# Reading an antibody interface on quinol monooxygenase YgiN

The binder covers a mixed surface on quinol monooxygenase YgiN from Roseateles. Strands bearing aromatic and charged side chains lie beside two loops, one rich in acidic and small residues, the other in glycine and glutamine. The binder is an antibody Fv with a heavy chain (HC) and a light chain (LC).

Target sequence: MSEPAEVELYVYYKLAGAQRQAALAAFAAACQGLSEPRPRLLLRQDEDPATALETWMEIHTGPRAEQTEAALATALAPFVQGGQRHIERFVPLSPLTSA

Starting design: VH: EVQLVQSGAEVKKPGASVKVSCKASGYTFTEAVFHWVRQAPGQGLEWIGYIRLNKGEITYRRKFQGRVTMTADTSTSTVYMELSSLRSEDTAVYYCARYVVSGDQIPQIYWGQGTLVTVSS VL: DVQVTQSPSSLSASVGDRVTITCRSSQSLYWFFGDYFLSWYLHKPGKAPQLLIYEASTRASGVPDRFSGSGSGTDFTLTISSLQPEDFATYYCQQTREFPLTFGQGTKVEIK

Predicted starting complex, target first:
Amino acid sequence: MSEPAEVELYVYYKLAGAQRQAALAAFAAACQGLSEPRPRLLLRQDEDPATALETWMEIHTGPRAEQTEAALATALAPFVQGGQRHIERFVPLSPLTSA
Amino acid sequence: EVQLVQSGAEVKKPGASVKVSCKASGYTFTEAVFHWVRQAPGQGLEWIGYIRLNKGEITYRRKFQGRVTMTADTSTSTVYMELSSLRSEDTAVYYCARYVVSGDQIPQIYWGQGTLVTVSS
Amino acid sequence: DVQVTQSPSSLSASVGDRVTITCRSSQSLYWFFGDYFLSWYLHKPGKAPQLLIYEASTRASGVPDRFSGSGSGTDFTLTISSLQPEDFATYYCQQTREFPLTFGQGTKVEIK
């Protein structure tokens, strides 16, 4: 018995470091209304050299990944540079197993 | 609206120093990144360095290290670039530039009008 | 340091012509998911530089559609699809991948 692989959404965007705390608050508030699993939030270690913008990555998994992405898109819209959220879609790749 | 107004043209002798000011308006000053760029007569654009106000980070291009100092005065919303031990090859138009980074805005860069510095005997 | 080299150094063109300027970097300017640390500027004497393109292909605010950027890795192109009278200027590419931020030597676009 196999179940279809669920799509995982990897979402990245840039934002000003000065707005980090406000954006984190908006992220946290939006997450309080979400079902598990909640999205992970990552900070890219290096900054854009010219602008000093930060890059964040959201990772949305589970059967409600599309809904959690939509919620975060709304909540973080005031902070995302140019309104540009970049979304990549993946499914888990299962290792081959021997019988 | 962001505007950058630079100090007026200067004539200096070799060995002197010059301090160019760049007054910013329209946006929160301390959340900004300022670059300095120059263009010598008949030459292209040359990046000098940058100052990041909210973290106090400053980076100079190596050829200017030891001769350039970038500072800021938050009470007047002004950034400064001081270049010492001036030589004739430092004759150029000096520009300040500021990235405006607001959450829902496309990134914009604003430039000052330029300051001509002439170094002659 | 990352160096960027433009070609040609100058060109003559008429209003309405298609203009292509290239920029080659000494190192990859790769950013993330195919974006690149490469900007294009327009500069006229007596005026401040004007940003045209950032991240290799994204037009800056207020820049007309006739300007487009393309390329990847180390090779980049600015195209002006139909040259207008206000487009006669010197164009610079700039890498923003790492400090020091470096400009190409410029391409002067002159009226024929």

All structures, and all judgments of whether binding rises, falls or holds, are computed rather than measured.

Each variant is compared with the template, the best design so far. Binder residues carry HC or LC, and residues without a chain label belong to the target. Numbering is sequential along each chain and follows no antibody scheme.

## 1. HC V33E and HC I106L

With HC V33E and HC I106L, the binder is predicted to bind more weakly than the template. HC Val33 in CDR-H1 grazes Ala50, Thr51 and Ala52, while HC Ile106 in CDR-H3 brushes Gln81 and Gly82.

The variant cannot be placed reliably on the target, so its contacts are unknown. A glutamate beside small, uncharged residues may lose water without gaining a partner, but the leucine could also contribute. The starting design remains the template.

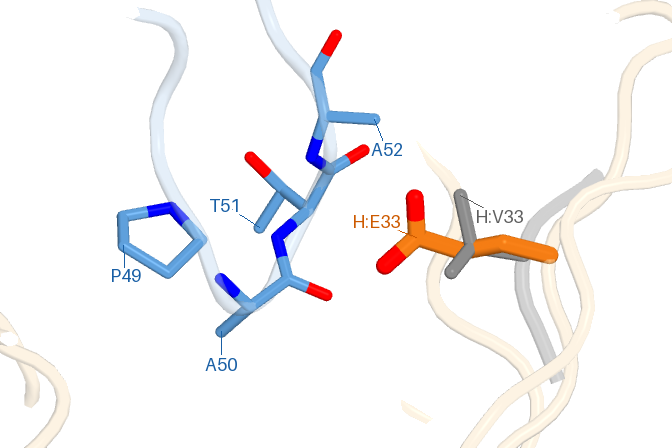
HC V33E laid onto the template's pose near target Pro49, Ala50, Thr51 and Ala52, with the old side chain gray, the new one orange and target residues blue. Throughout, dashed lines are the polar contacts of just the one model drawn; the text follows the consensus of the predictions, so the two can differ.

## 2. HC E31A and LC F33N

The variant carrying HC E31A and LC F33N may well bind less tightly than the template, the prediction suggests. HC Glu31 rests against Ala18, and LC Phe33 in CDR-L1 lies on Tyr12, Met57 and Glu88.

No dependable arrangement emerges for the new complex. Small, polar asparagine is probably a poor replacement for a ring covering these strands, although its effect cannot be separated from the alanine's. Neither is kept.

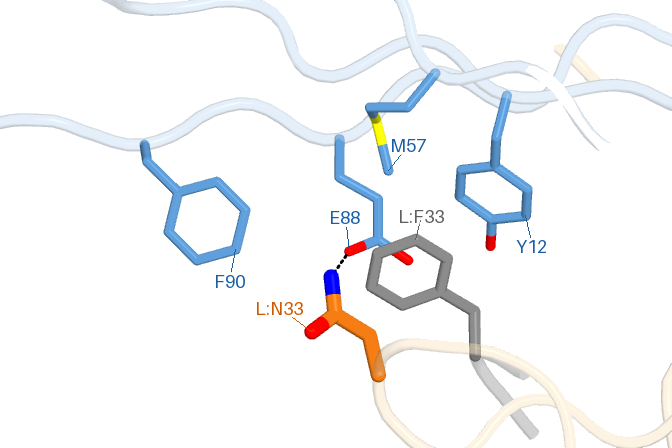
LC F33N beside target Tyr12, Met57, Glu88 and Phe90.

## 3. HC G103F and LC E98L

HC G103F with LC E98L is computed to be detrimental to binding. HC Gly103 uses its backbone to hydrogen-bond with Gln19 and the backbone of Gln81. LC Glu98 in CDR-L3 only skims Pro49.

How the variant sits is uncertain. Glycine permits close approach and unusual backbone angles, so a bulky ring may disturb CDR-H3, though the LC substitution could share the blame. The template stands.

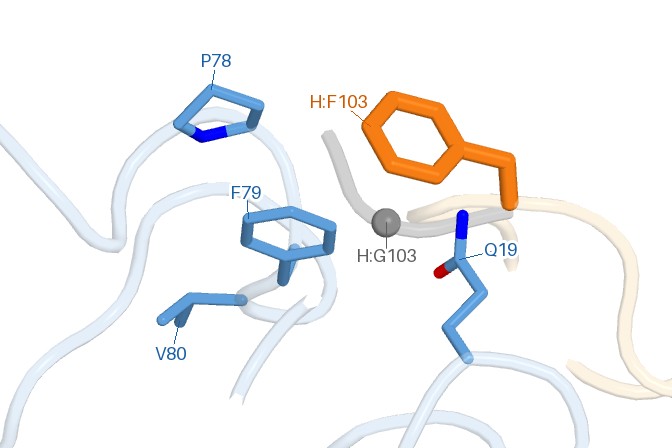
HC G103F near target Gln19, Pro78, Phe79 and Val80.

## 4. HC D104N and HC I106Y

HC D104N and HC I106Y together are expected to raise affinity. HC Asp104 makes a backbone-to-backbone hydrogen bond with Pro78. Asparagine keeps it, adds hydrogen bonds to the backbones of Ala77 and Gly82, and nestles against Pro78 and Phe79. Unlike a carboxylate, its amide can donate to a backbone carbonyl, which plausibly suits this site.

HC Tyr106 settles on Gly82, which isoleucine hardly reaches. Elsewhere, HC Pro107 gains contact with Thr51 and LC Phe33 leaves Met57. Both substitutions enter the template, with the credit undivided.

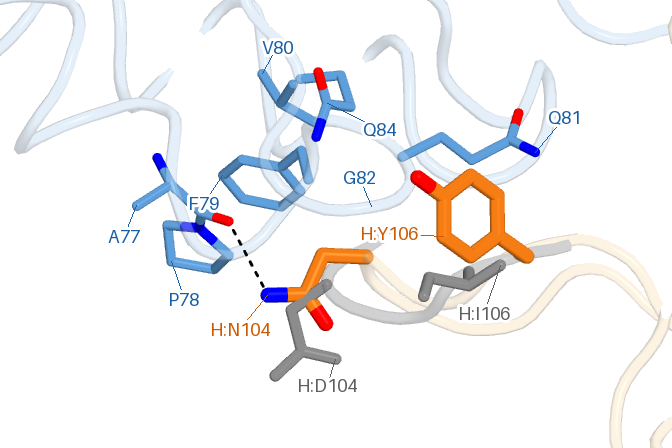
HC D104N and HC I106Y along target Ala77 through Gly82 and Gln84.

## 5. LC F37K

The short version for LC F37K: better predicted binding. LC Phe37 in CDR-L1 lies against Asp48 and Pro49. Lysine trades that packing for a salt bridge with Asp48, despite approaching the like charge of Lys14.

Nearby, LC Trp31 gains contact with Pro49 and a hydrogen bond to Thr55, while HC Val101 loses Leu53 and LC Phe33 loses Glu88. The gain belongs to this lone substitution, but it could reflect either charge pairing or the room left for LC Trp31 once the ring is gone. LC Lys37 is carried forward.

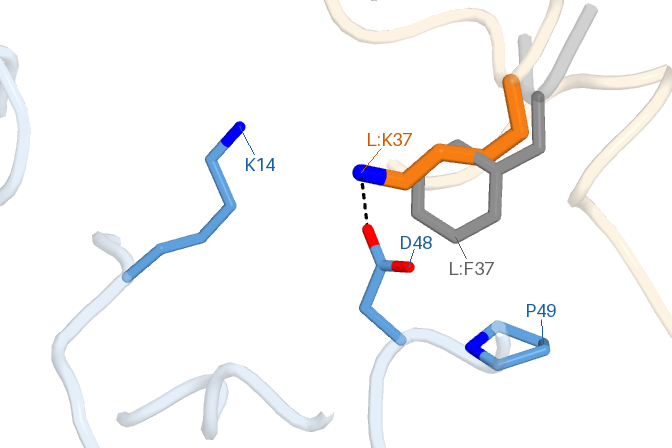
LC F37K with target Lys14, Asp48 and Pro49.

## 6. HC N104L and LC R97Y

With HC N104L and LC R97Y, the binder is predicted to bind far more weakly than the template. HC Leu104 retains contact with Pro78 and the backbone bond to Gly82, but loses the hydrogen bond to Ala77 and the packing against Phe79. LC Tyr97 removes a positive charge near Arg44, yet only grazes Pro49.

CDR-L1 contacts shift too: LC Phe32 exchanges Lys14 for Met57, and LC Phe33 gains contacts with Tyr12 and Glu88. The missing amide is a plausible cause of the drop, though it is not isolated. Both substitutions are discarded.

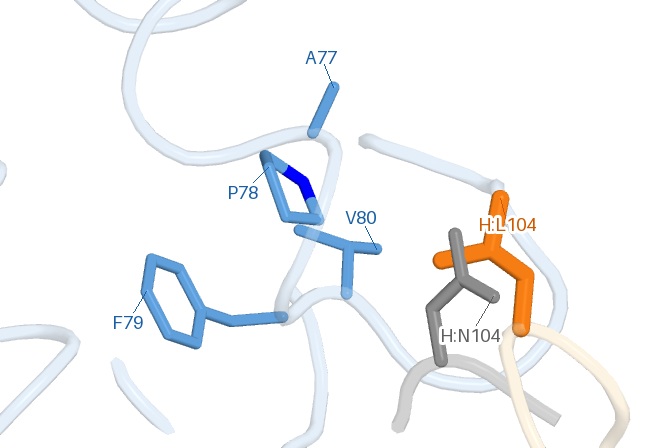
HC N104L beside target Ala77, Pro78, Phe79 and Val80.

## 7. LC K37V and LC T58N

As modelled, the variant with LC K37V and LC T58N may well bind more tightly than the template. LC Val37 gives up the salt bridge with Asp48 but also ends the repulsion from Lys14, touching both only lightly. In CDR-L2, LC Asn58 forms a hydrogen bond with Gln84, where threonine has no lasting contact.

LC Trp31 now reaches Lys14, LC Phe33 reaches Ile87, and the HC Gly103 backbone bonds to Gln19. The salt bridge thus looks dispensable, at least alongside LC Asn58. Both substitutions join the template.

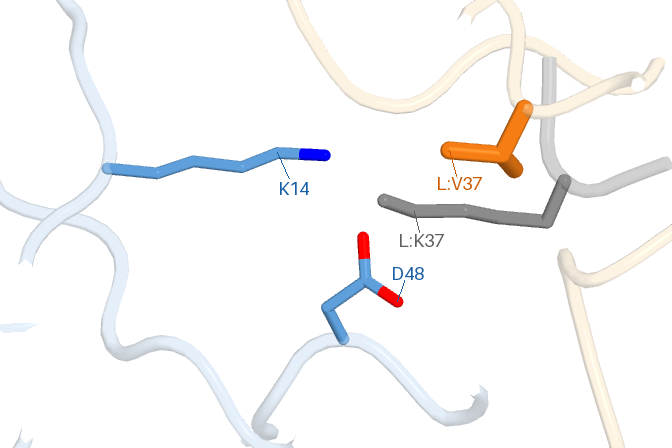
LC K37V near target Lys14 and Asp48.

## 8. HC V33Y and HC Y106F

HC V33Y with HC Y106F is predicted to be detrimental relative to the template. HC Tyr33 presses more fully against Thr51 and Ala52 than valine does. HC Tyr106 now rests on Thr51, whereas phenylalanine, lacking the hydroxyl, merely brushes Gln81 and Gly82.

LC Arg97 gains a salt bridge with Asp46, but LC Phe33 leaves Tyr12, and the hydrogen bonds from HC Gly103 to Gln19 and LC Asn58 to Gln84 disappear. Local gains seem to come at the expense of the wider fit, and the template is unchanged.

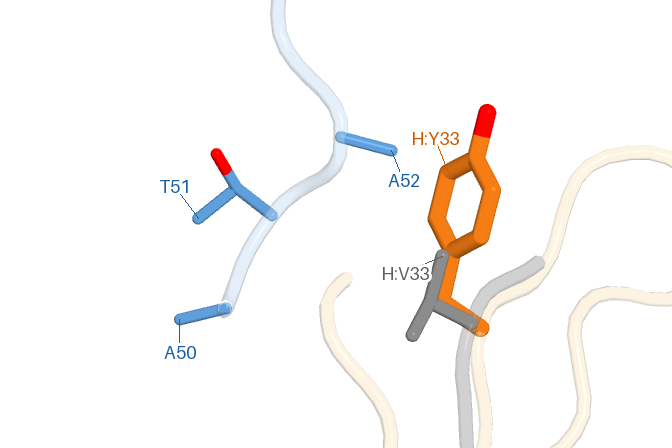
HC V33Y with target Ala50, Thr51 and Ala52.

## 9. LC F32L and LC F33Y

LC F32L and LC F33Y together are expected to lower affinity sharply. LC Phe32 spans Tyr12, Tyr13, Lys14, Thr55 and His86, and the smaller leucine loses Tyr13 and Lys14. LC Phe33 covers Tyr12, Ile87 and Glu88 and bonds through its backbone to His86, whereas tyrosine has only glancing contact with His86 and Glu88.

The HC Gly103 bond to Gln19 also goes. This strand surface appears sensitive to shape, even when both substitutions look conservative. Neither is kept.

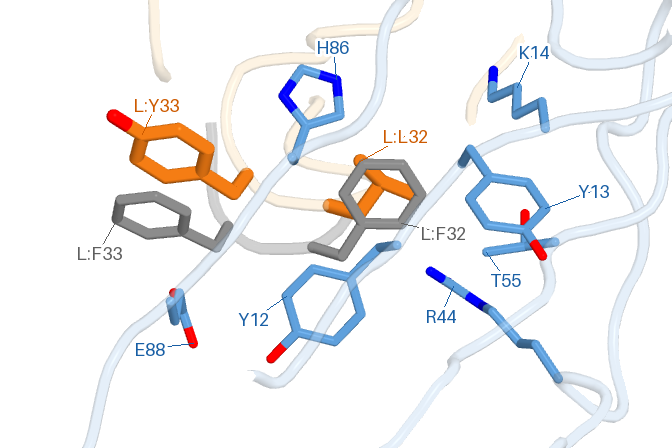
LC F32L and LC F33Y among target Tyr12, Tyr13, Lys14, Arg44, Thr55, His86 and Glu88.

## 10. LC D35I and LC L101A

The short version for LC D35I with LC L101A: much worse predicted binding. In the template, LC Asp35 forms a salt bridge with Lys14, and LC Leu101 covers Pro49 and Ala50.

The variant yields no trustworthy complex. By inference, isoleucine deprives Lys14 of a polar partner, while alanine may leave a gap against the acidic loop. The template stays.

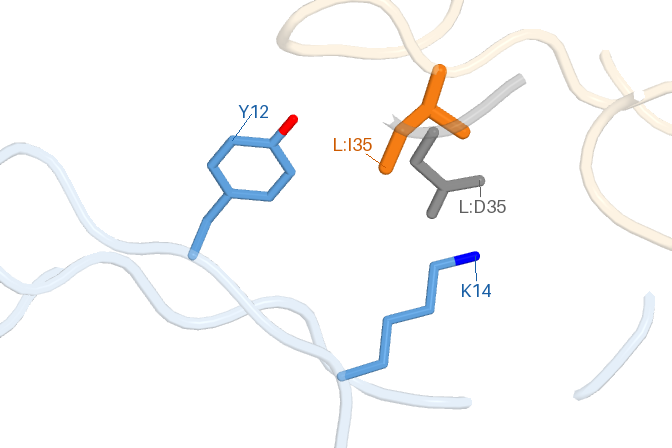
LC D35I beside target Tyr12 and Lys14.

## 11. HC G103R and LC L101G

With HC G103R and LC L101G, the binder is computed to bind far more weakly than the template. At stake are the HC Gly103 backbone bonds to Gln19 and Gln81, and the LC Leu101 contacts with Pro49 and Ala50.

The new binding geometry is unresolved. Arginine may crowd a tight approach, while glycine removes a packing side chain entirely. Both readings fit earlier variants, though neither position is tested alone. The pair is dropped.

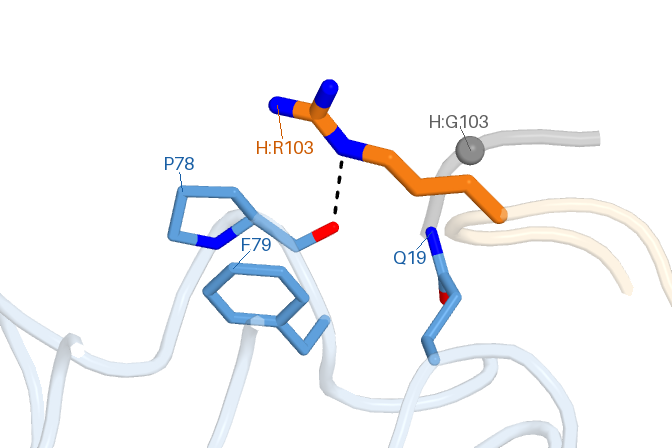
HC G103R near target Gln19, Pro78 and Phe79.

## 12. HC N104D and LC N58T

By prediction, the variant with HC N104D and LC N58T may well bind less tightly than the template. Both restore starting residues. HC Asp104 keeps its contacts with Pro78 and Gly82 but loses those with Ala77 and Phe79. LC Thr58 loses the Gln84 hydrogen bond, and HC Gly103 releases Gln19.

Aspartate and asparagine are similar in size, so any effect at HC 104 probably concerns charge or hydrogen-bond donation. Both asparagines stay.

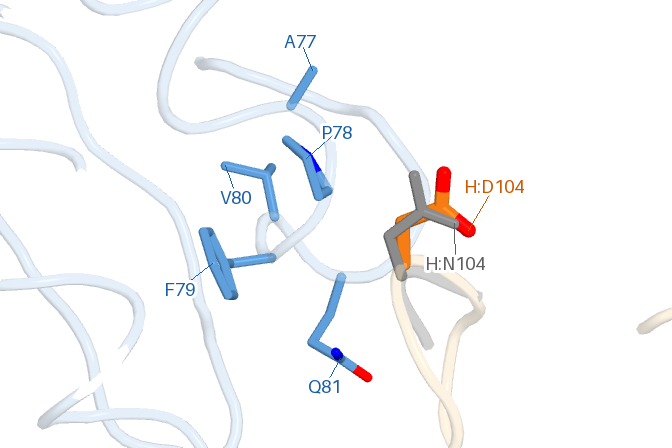
HC N104D along target Ala77 through Gln81.

## 13. HC E31V and LC D35N

HC E31V with LC D35N is predicted to be beneficial for binding. HC Glu31 touches Ala18, whereas valine makes no persistent contact. LC Asn35 replaces the salt bridge to Lys14 with a hydrogen bond.

These contacts do not readily explain the gain. Removing negative charges may help against an acidic target surface, while Lys14 still has a polar partner at LC 35. Both substitutions are carried forward.

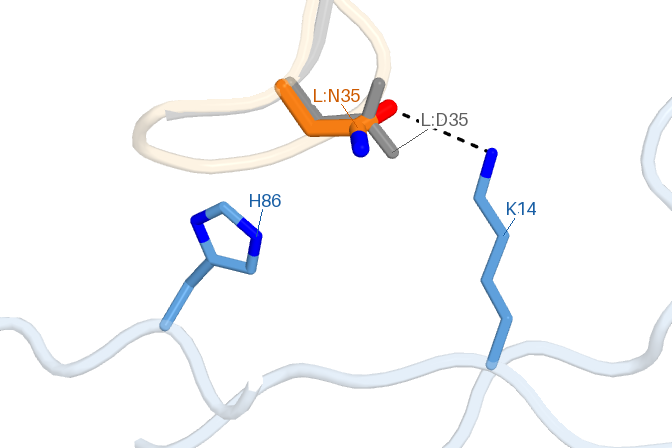
LC D35N with target Lys14 and His86.

## 14. HC N104Y and LC F32N

HC N104Y and LC F32N together are expected to lower affinity greatly. HC Asn104 engages Ala77, Pro78, Phe79 and Gly82, while LC Phe32 covers the strands around Tyr12 and His86.

No reliable placement is found for this variant. Tyrosine may be too large for the first site and asparagine too small and polar for the second. The template is retained.

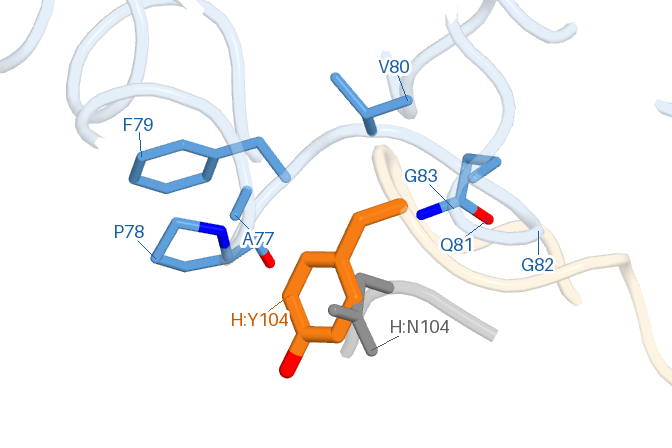
HC N104Y laid onto the template's pose beside target Ala77 through Gly83.

## 15. LC W31D and LC F32W

The short version for LC W31D with LC F32W: far worse predicted binding. LC Trp31 contacts Lys14, Arg44 and Asp46 through Pro49, and hydrogen-bonds to Thr55 and, through its backbone, Arg44. Aspartate offers only a salt bridge with Lys14. LC Trp32 keeps Tyr12 and Thr55 and adds Arg44, but loses Tyr13, Lys14 and His86.

LC Phe33 shifts from Ile87 and Glu88 to Lys14 and Thr55, and HC Gly103 loses its bond to Gln81. A tryptophan one position along apparently cannot replace the original. Neither substitution is kept.

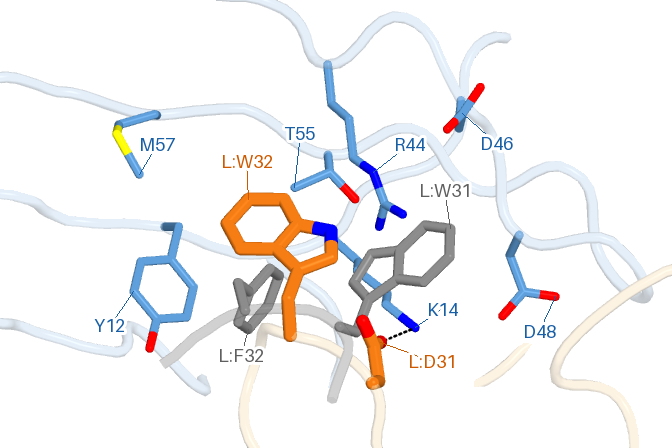
LC W31D and LC F32W among target Tyr12, Lys14, Arg44, Asp46, Asp48, Thr55 and Met57.

## The best design and what the target favors

Variant 13 is the best overall and is predicted to bind far better than the start, with a confidently modelled interface. It carries HC E31V, D104N and I106Y, and LC D35N, F37V and T58N.

Final design: VH: EVQLVQSGAEVKKPGASVKVSCKASGYTFTVAVFHWVRQAPGQGLEWIGYIRLNKGEITYRRKFQGRVTMTADTSTSTVYMELSSLRSEDTAVYYCARYVVSGNQYPQIYWGQGTLVTVSS VL: DVQVTQSPSSLSASVGDRVTITCRSSQSLYWFFGNYVLSWYLHKPGKAPQLLIYEASNRASGVPDRFSGSGSGTDFTLTISSLQPEDFATYYCQQTREFPLTFGQGTKVEIK

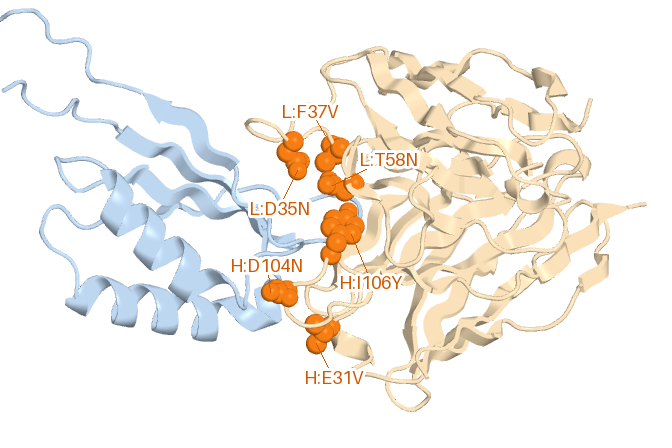
The whole final complex, with the target pale blue, the binder pale orange and side chains that differ from the start as orange spheres.

The predictions favor an aromatic CDR-L1, with LC Trp31 against the acidic loop and LC Phe32 and LC Phe33 on the strands around Tyr12. Near Lys14, they favor a neutral polar partner at LC 35 and a compact residue at LC 37, while LC Glu55 supplies a salt bridge.

Along Ala77 to Gln84, the preference is for close backbone approach and amides: glycine at HC 103 and asparagine at HC 104 and LC 58, accompanied by tyrosine at HC 106. Pro49 and Ala50 are enclosed by HC His35, HC Tyr99, LC Phe99 and LC Leu101, and Glu47 pairs with HC Arg52 and HC Lys55, although of these only LC 101 is varied.

The predictions disfavor reshaping the CDR-L1 aromatics at LC 31 to 33, adding bulk at HC 103, replacing the amide at HC 104, shortening LC Leu101, and putting glutamate or tyrosine at HC 33. Because most substitutions come in pairs, these preferences are firmer for the combinations than for any single residue.